Side-chain swaps in a nanobody against a DUF3572 protein

The chemical problem at this site is that greasy and charged groups sit close together. The target, a DUF3572 domain-containing protein from Alphaproteobacteria, offers a mostly helical surface where leucines and isoleucines lie among acidic side chains and an arginine. A binder has to cover the hydrocarbon without stranding the charges.

Target: MNQELADITALQAVAYLLSDEKRISWLLGETGLSSDELRLSPDNPDILAGILDFLLAHEEILIDFCACNELDPNLLQQIRPFFPGAYQEFHTP

Starting nanobody: QVQLQESGGGLVQPGGSLRLSCAASGSTFDILLMGWYRQVPGKERELVATITGSGRAIFADSARGRFTISRGNAKNTVYLQMNNLKPEDTAVYYCWSLIFGDIFRLTWGQGTQVTVSS

The predicted pose of the binder on its target:
């Protein structure tokens, strides 16, 4: 597991969510992200973190995303620490 | 609407190089992400590389160190330079793009065959 694989996986998640109007609406409404932020900076690490958190909070969408992209559902949990706000950083003062 | 046109595939010997091109054309749009998938017959598509609107390039493990990805001047064209090709790189290579016009849209090209064989 490395940063590049984590980044690729997160960008696949962006493409998956942004390609469906219902998923976009749900994402924006729940996360508070703006449509402009997604348009201008879809590869921003903070945005990618929010996208991953959205998927991790919604098992049905997570499973579908992983099936569409041939990914292990556990992979998203494994890549989350590569992005800002990970719980593993909680131990830092 | 937006069309992706791949070119540059072909037959090459092991150790050789190919440069794939993908051009996006159509109505006014913002290209947010572009990249390449490949598919070996009988297998599902595998991601090869992605380049972002800011020019950040990201590679799958199988491509790292041998392939590079770049965008053209107008940012509507992406290139995949493939060096030191191996028989296992034989596949159909598909360009893809996440674009924004009046909605977000994921678009795929028709594919270009790359064959690495002696």
């Amino acid at each position: 597991m490395n940063q590049e694989l984590a980044d690729i996986t997160a960008l696949q998640a962006v493409a998956y969510l942004l390609s469906d109007e219902k998923r976009i609406s749900w994402l924006l409404g729940e996360t508070g992200l703006s449509s402009d932020e997604l348009r201008l900076s879809p590869d921003n690490p903070d945005i990618l973190a929010g996208i991953l958190d959205f998927l991790l909070a919604h098992e049905e969408i997570l499973i579908d995303f992983c099936a569409c992209n041939e990914l292990d559902p556990n992979l998203l949990q494994q890549i989350r620490p590569f992005f800002p706000g990970a719980y593993q950083e909680f131990h830092t003062p | 609407q937006v069309q992706l046109q791949e070119s540059g595939g072909g037959l090459v010997q092991p150790g050789g190089s190919l440069r794939l091109s993908c051009a996006a054309s159509g109505s006014t749009f913002d290209i947010l992400l572009m990249g390449w998938y490949r598919q070996v017959p009988g297998k599902e598509r595998e991601l090869v590389a992605t380049i972002t609107g800011s020019g950040r390039a990201i590679f799958a493990d199988s491509a790292r160190g041998r392939f590079t990805i770049s965008r053209g001047n107008a940012k509507n064209t992406v290139y995949l330079q493939m060096n030191n090709l191996k028989p296992e790189d034989t596949a159909v290579y598909y360009c893809w793009s996440l674009i924004f016009g009046d909605i977000f849209r994921l678009t795929w090209g028709q594919g270009t065959q790359v064959t690495v064989s002696s």

What each swap did was deduced from how a structure predictor rated the interface, so all structures and outcomes here are computed, not measured. Numbering is sequential along each chain rather than by an antibody scheme. Each mutant was built on and compared with the best design so far, called the reference.

In the starting model, the binder's CDR2 lay against target E4, D7, I8, L11 and D43, while CDR3 covered A15, L18, I24 and R39. CDR1 reached L11 and R39, and framework residues met E4, I8, Q12 and E70.

1. A57K/F104Y/L106Q made no appreciable difference to the prediction, so the starting design remained the reference. In CDR3, F104 had packed against target L18, I24 and R39, but Y104 found no lasting partner as the pose shifted. Q106 hydrogen-bonded to target N69, where the leucine had only grazed A15 and S19. Position 57 in CDR2 made no stable contact either way. Gains and losses may have cancelled.

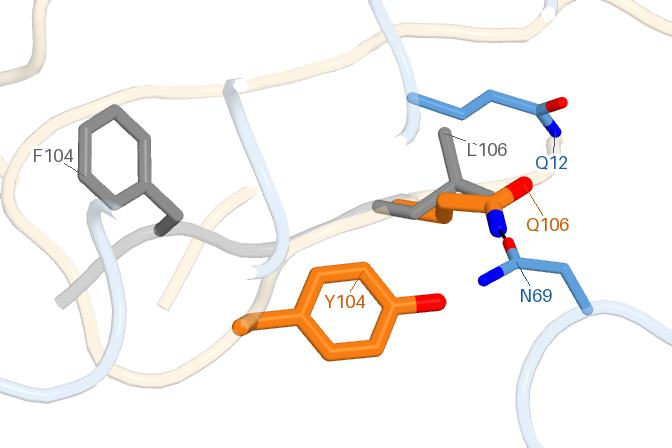
F104Y/L106Q near target Q12 and N69, with the old binder laid onto the new pose; old side chains are gray, new ones orange and target residues blue. Each close-up shows one of several predicted models, with close polar atoms joined by dashes; the text goes by what most predictions agree on, which may be fewer bonds.

2. L32Q/S54K/F100R ranked lower and was dropped. L32 in CDR1 and F100 in CDR3 had both rested on target R39, and S54 in CDR2 had hydrogen-bonded to D43. The model could not place this mutant reliably, so any explanation rests on the old contacts. An arginine at 100 would bring positive charge up to R39, which is one plausible cost.

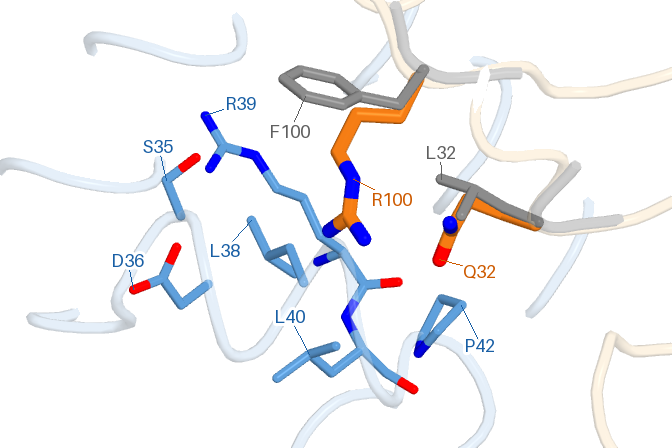
F100R/L32Q laid onto the earlier pose, near target L38, R39 and P42.

3. The predicted effect of I58V/F100L was negative, and no dependable pose emerged. I58 in CDR2 had lain across target E4, D7, I8 and L11, and F100 against R39. Valine is a carbon shorter, and leucine lacks a flat ring to lay along an arginine, so either swap could have thinned the packing.

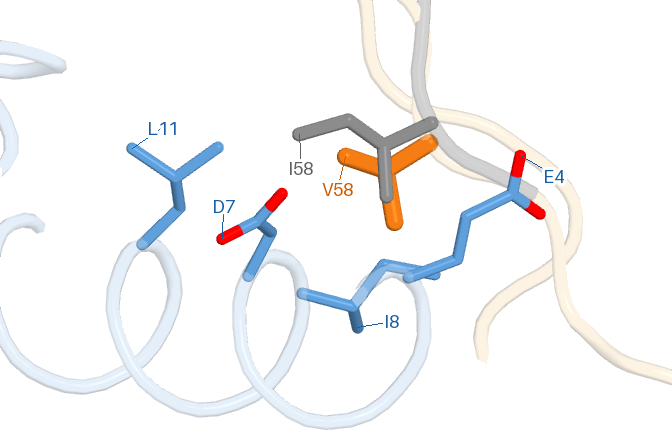
I58V laid onto the earlier pose, beside target E4, D7, I8 and L11.

4. R56A/F100Y was less likely to bind, by the model, which settled on no clear arrangement. R56 in CDR2 had formed a salt bridge with target D7, something alanine cannot do. Tyrosine preserved the ring that had met R39, making the lost charge the likelier culprit, although the swaps were not separated.

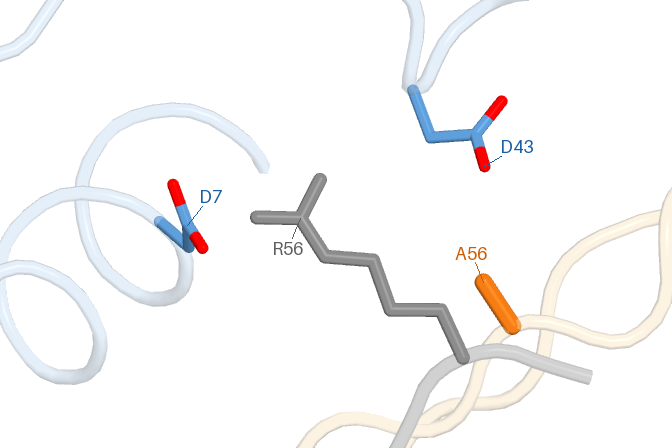
R56A with target D7 and D43.

5. I58L/F104W scored below the reference and left the docking uncertain. Leucine moved the branch point of the side chain lying on target I8 and L11, while tryptophan enlarged the ring that had fitted among L18, I24 and R39. Both stayed hydrophobic, so shape may have been the trouble.

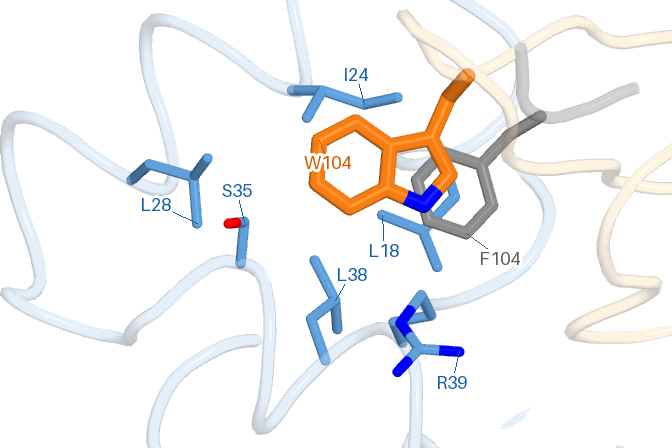
F104W among target L18, I24, L38 and R39.

6. T50N/S54G/F59L, all in CDR2, was computed to be unfavorable. T50 had only brushed target L11, and F59 had skimmed E4 and I8. The clearest chemical loss was the S54 hydroxyl that had bonded to D43, and glycine may also have loosened the loop. Without a trustworthy pose, these remained guesses.

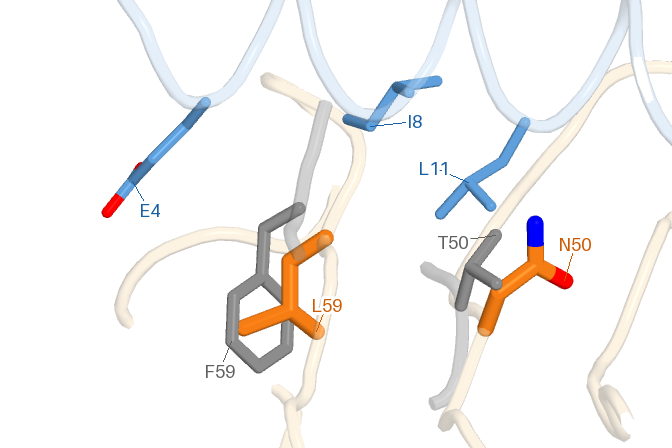
F59L/T50N near target E4, I8 and L11.

7. F59H/F104Y/L106I also ranked lower, with no convincing placement. F59 and L106 had been marginal contacts, near target E4 and A15 respectively, whereas F104 had been well engaged with L18, I24 and R39. Its added hydroxyl might have been hard to accommodate, but the old contacts did not settle the cause.

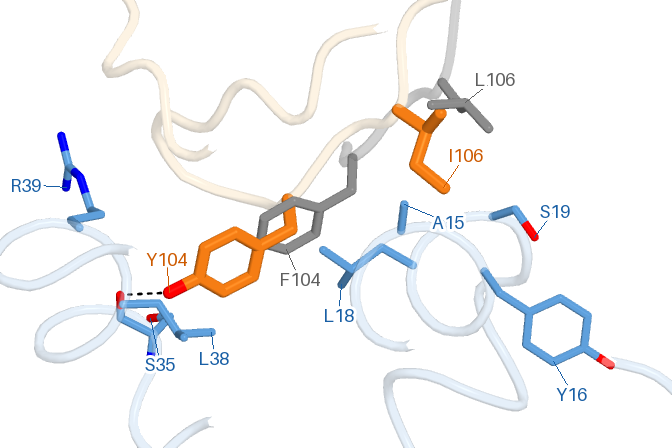
F104Y/L106I near target A15, L18, S19 and R39.

8. F59L/F100Y came out about level, and the reference was unchanged. L59 skimmed target E4 and I8 as the phenylalanine had, and Y100 still lay on R39, though framework R64 stopped packing on E4. Since this pair was tolerated, the other swaps in mutants 4 and 6 became stronger suspects.

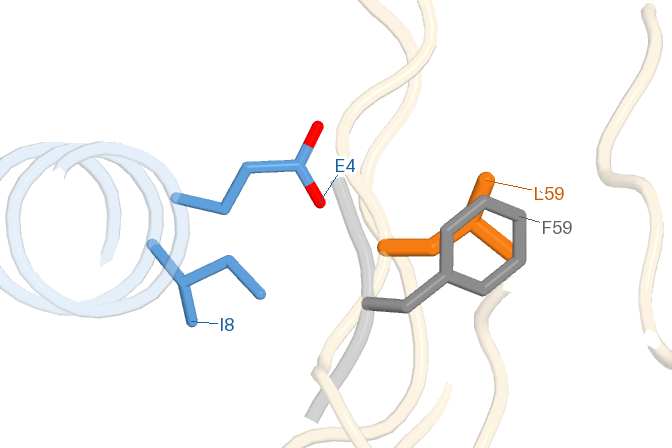
F59L beside target E4 and I8.

9. For R56E/I58L/L98V the predicted effect was negative, and the pose was unresolved. E56 replaced the binder's salt-bridge partner for target D7 with a like charge, which probably caused repulsion. Valine also shortened the CDR3 side chain that had covered A15 and L18, while L58 reshaped the contact with I8 and L11.

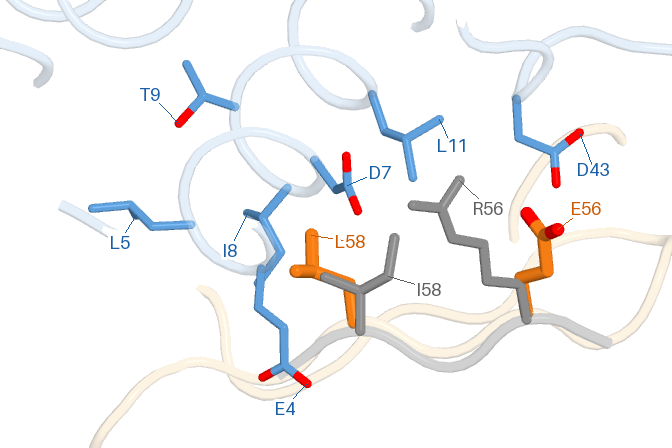
I58L/R56E laid onto the earlier pose, near target D7, I8, L11 and D43.

10. L33F/I58L/F104Y scored below the reference and was discarded. L33 in CDR1 and I58 had shared target L11, so both of those contacts were altered together, along with the ring facing L18, I24 and R39. The model offered no reliable structure to show which change mattered.

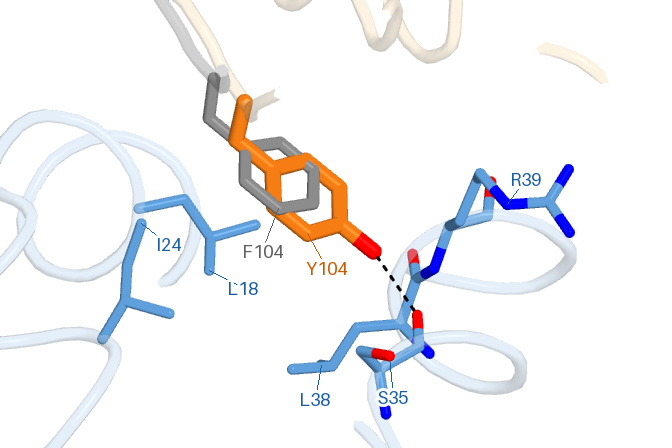
F104Y with target L18, I24, L38 and R39.

11. L33F/I58L was essentially neutral in the model and was not adopted. The larger F33 kept target L11 and extended to V14 and P42. L58 held D7, I8 and L11 but let go of E4, and binder W96 in CDR3 gained A15. Mutant 10 differed only by F104Y, so that tyrosine was unfavorable in this background.

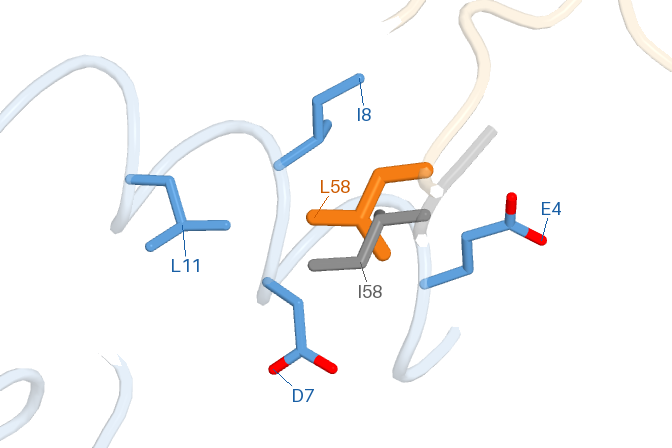
I58L against target E4, D7, I8 and L11.

12. By the model, L32Q/S54L/F100V was less likely to bind, and it could not be docked with confidence. Leucine at 54 could not replace the serine's hydrogen bond to target D43. Meanwhile R39 was offered a polar glutamine and a short valine in place of L32 and F100, which probably covered it less well.

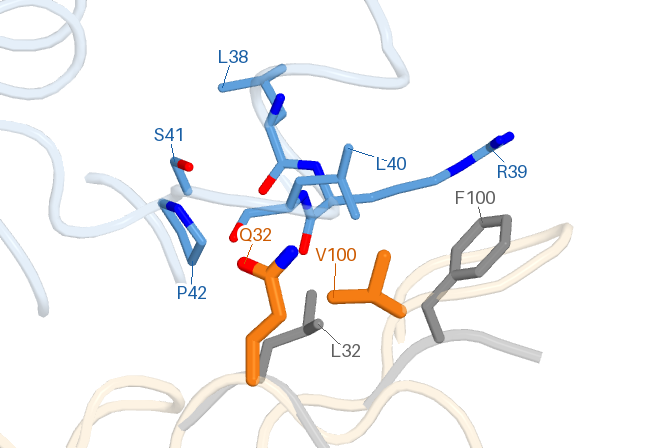
L32Q/F100V laid onto the earlier pose, near target L38, R39 and P42.

13. L33F/A57K/I58L ranked higher and became the new reference. F33 covered target L11, V14 and A15, where leucine had reached only L11, and L58 lay on E4, D7 and I8. Binder L32 picked up P42 and W96 picked up A15, while R64 lost its packing on E4. The only difference from mutant 11 was A57K, which therefore earned the credit in this background. K57 merely grazed E4, so I would infer a loose attraction to the acidic patch, one that brought no net gain among the swaps of mutant 1.

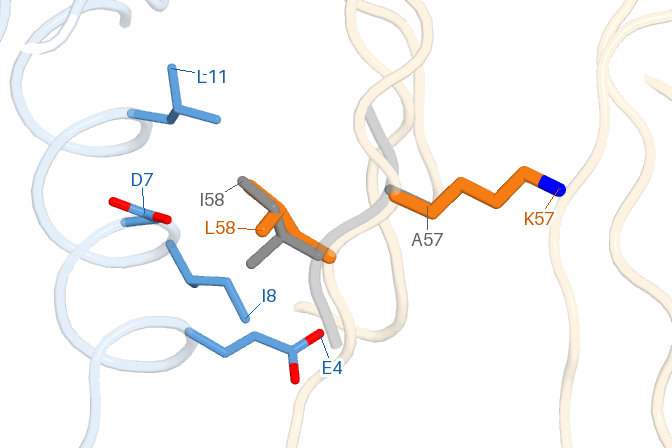
I58L/A57K near target E4, D7, I8 and L11.

14. R56H/F100A scored far below the new reference, with no credible pose. Histidine is shorter than arginine and mostly uncharged at neutral pH, making it a poor substitute in the salt bridge to target D7. Alanine removed the ring that had covered R39. The drop may have reflected damage at both places.

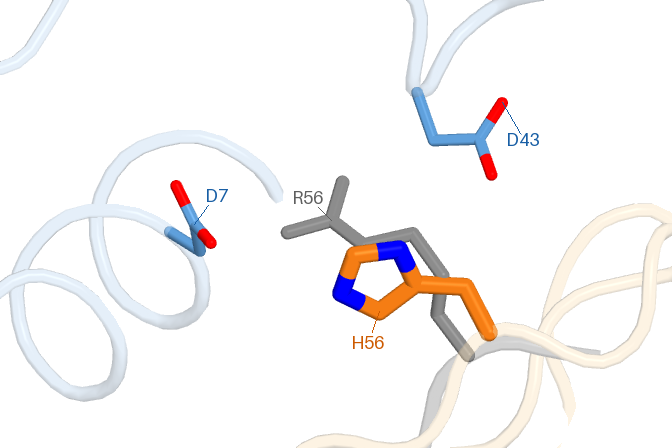
R56H with target D7 and D43.

15. R56P/F100W was computed to be strongly unfavorable, again without a settled pose. Proline gave up the charge that had paired with target D7 and would also constrain the CDR2 backbone. Tryptophan kept an aromatic face available for R39, but its own effect could not be separated from the loss of R56.

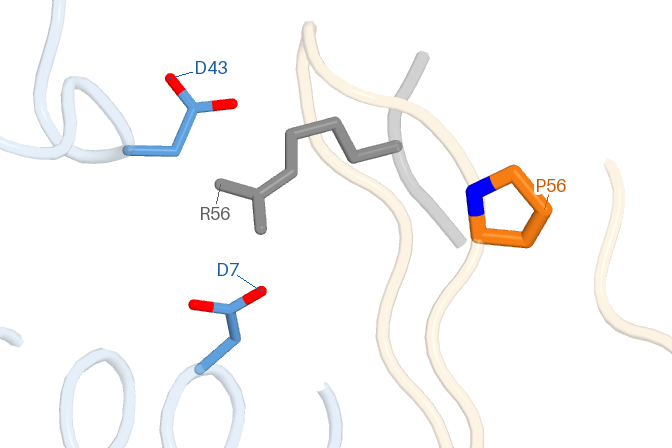
R56P laid onto the earlier pose, near target D7 and D43.

16. The predicted effect of F59N/L98F/L106Q was positive, and this mutant took over as the reference. L98 had been touching only target L18, whereas F98 spread over V14, A15 and L18. Q106 traded the leucine's contact with S19 for packing on A15 and a hydrogen bond to its backbone. Position 59 bonded to E4 through its own backbone both before and after. Framework L47 gained Q12, while a salt bridge that the previous reference made between binder D30 and target R39 was lost. Fuller coverage around A15 was a plausible reason for the gain, though no swap was isolated.

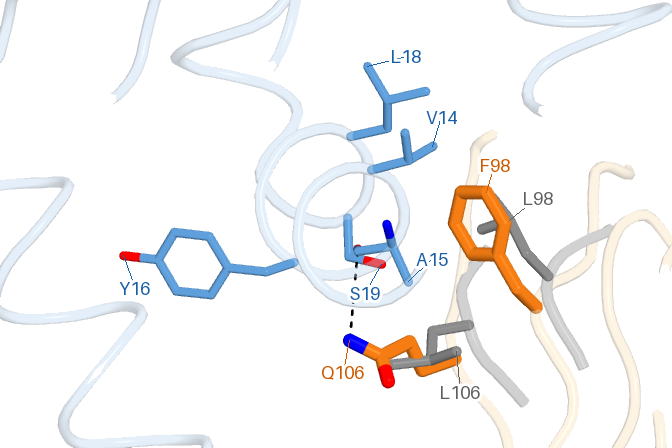
L98F/L106Q along target V14, A15, L18 and S19.

17. T50A/F100Y ranked lower and was set aside. T50 had by now been packing on target I8, but alanine only brushed L11. Y100 stayed on R39. Binder D30 regained its salt bridge and W96 reached L11, yet L58 lost L11 and Q106 lost its bond to the A15 backbone. Because F100Y had been tolerated in mutant 8, the smaller side chain at 50 seemed the likelier cause.

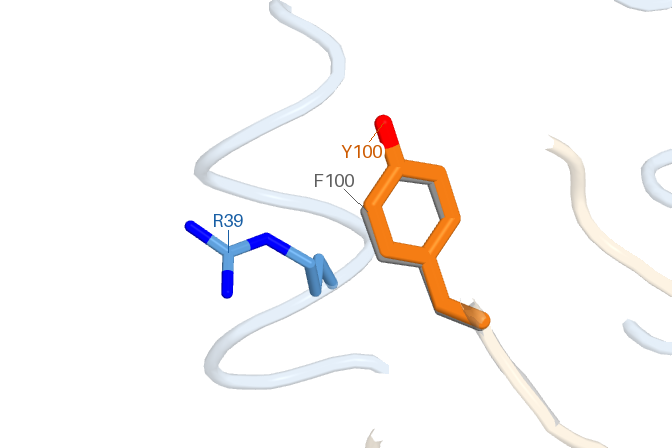
F100Y against target R39.

18. I99V/F104Y scored above the reference and was kept. Y104 retained the phenylalanine's packing on target L18, I24 and R39, gave up L38, and added a hydrogen bond to the R39 backbone. The salt bridge from binder D30 to R39 returned. Position 99 in CDR3 had no stable target contact as either residue. Given mutants 1, 7 and 10, the hydroxyl probably paid off only when the surrounding loop positioned it suitably, and V99 may have contributed indirectly.

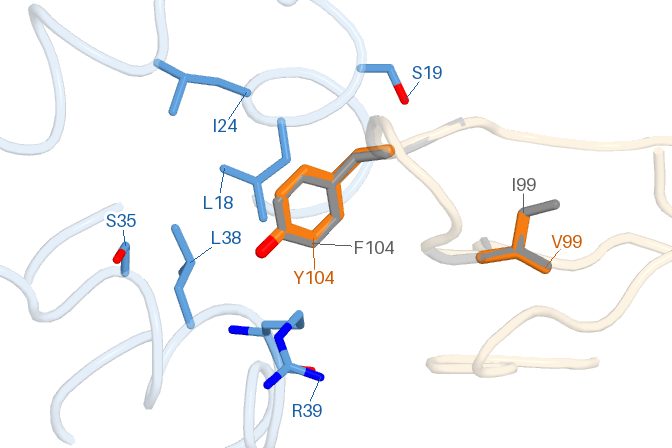
F104Y/I99V near target L18, I24, L38 and R39.

Mutant 18 was the best design overall, carrying L33F/A57K/I58L/F59N/L98F/I99V/F104Y/L106Q. It ranked far above the start, although its predicted interface was only moderately confident.

Final nanobody: QVQLQESGGGLVQPGGSLRLSCAASGSTFDILFMGWYRQVPGKERELVATITGSGRKLNADSARGRFTISRGNAKNTVYLQMNNLKPEDTAVYYCWSFVFGDIYRQTWGQGTQVTVSS

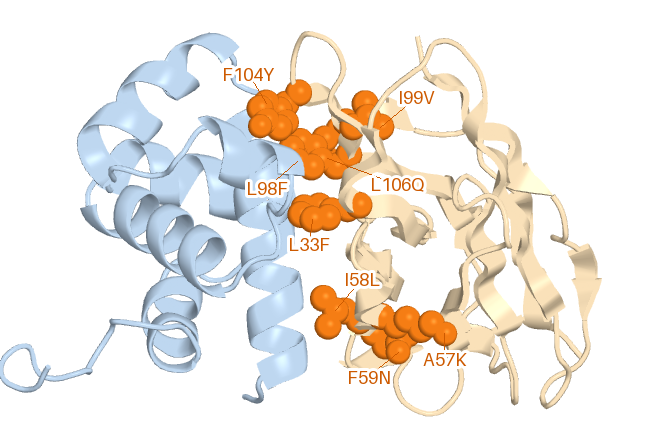
The final complex, with the target pale blue, the binder pale orange and side chains that differ from the start as orange spheres.

The predictions favored a binder that covered the target's hydrophobic strip and supplied partners for the charges around it. That meant phenylalanines at binder 33 and 98 over target L11, V14, A15 and L18, with W96 and Q106 also on A15, and leucines at 47 and 58 on I8. On the acidic side, they favored R56 paired with target D7, small hydroxyl side chains at 52 and 54 for D43, and a lysine at 57. Around target R39, they favored an acid at binder 30 and aromatic rings at 100 and 104, with tyrosine at 104 suiting only the later background. Position 59 was more permissive, its final contact running through the backbone.

The swaps to avoid, by the same predictions, were replacing R56 or S54, removing the ring at 100, putting glutamine at 32 and shrinking T50. Every mutant that did one of these ranked lower, although each carried other swaps too.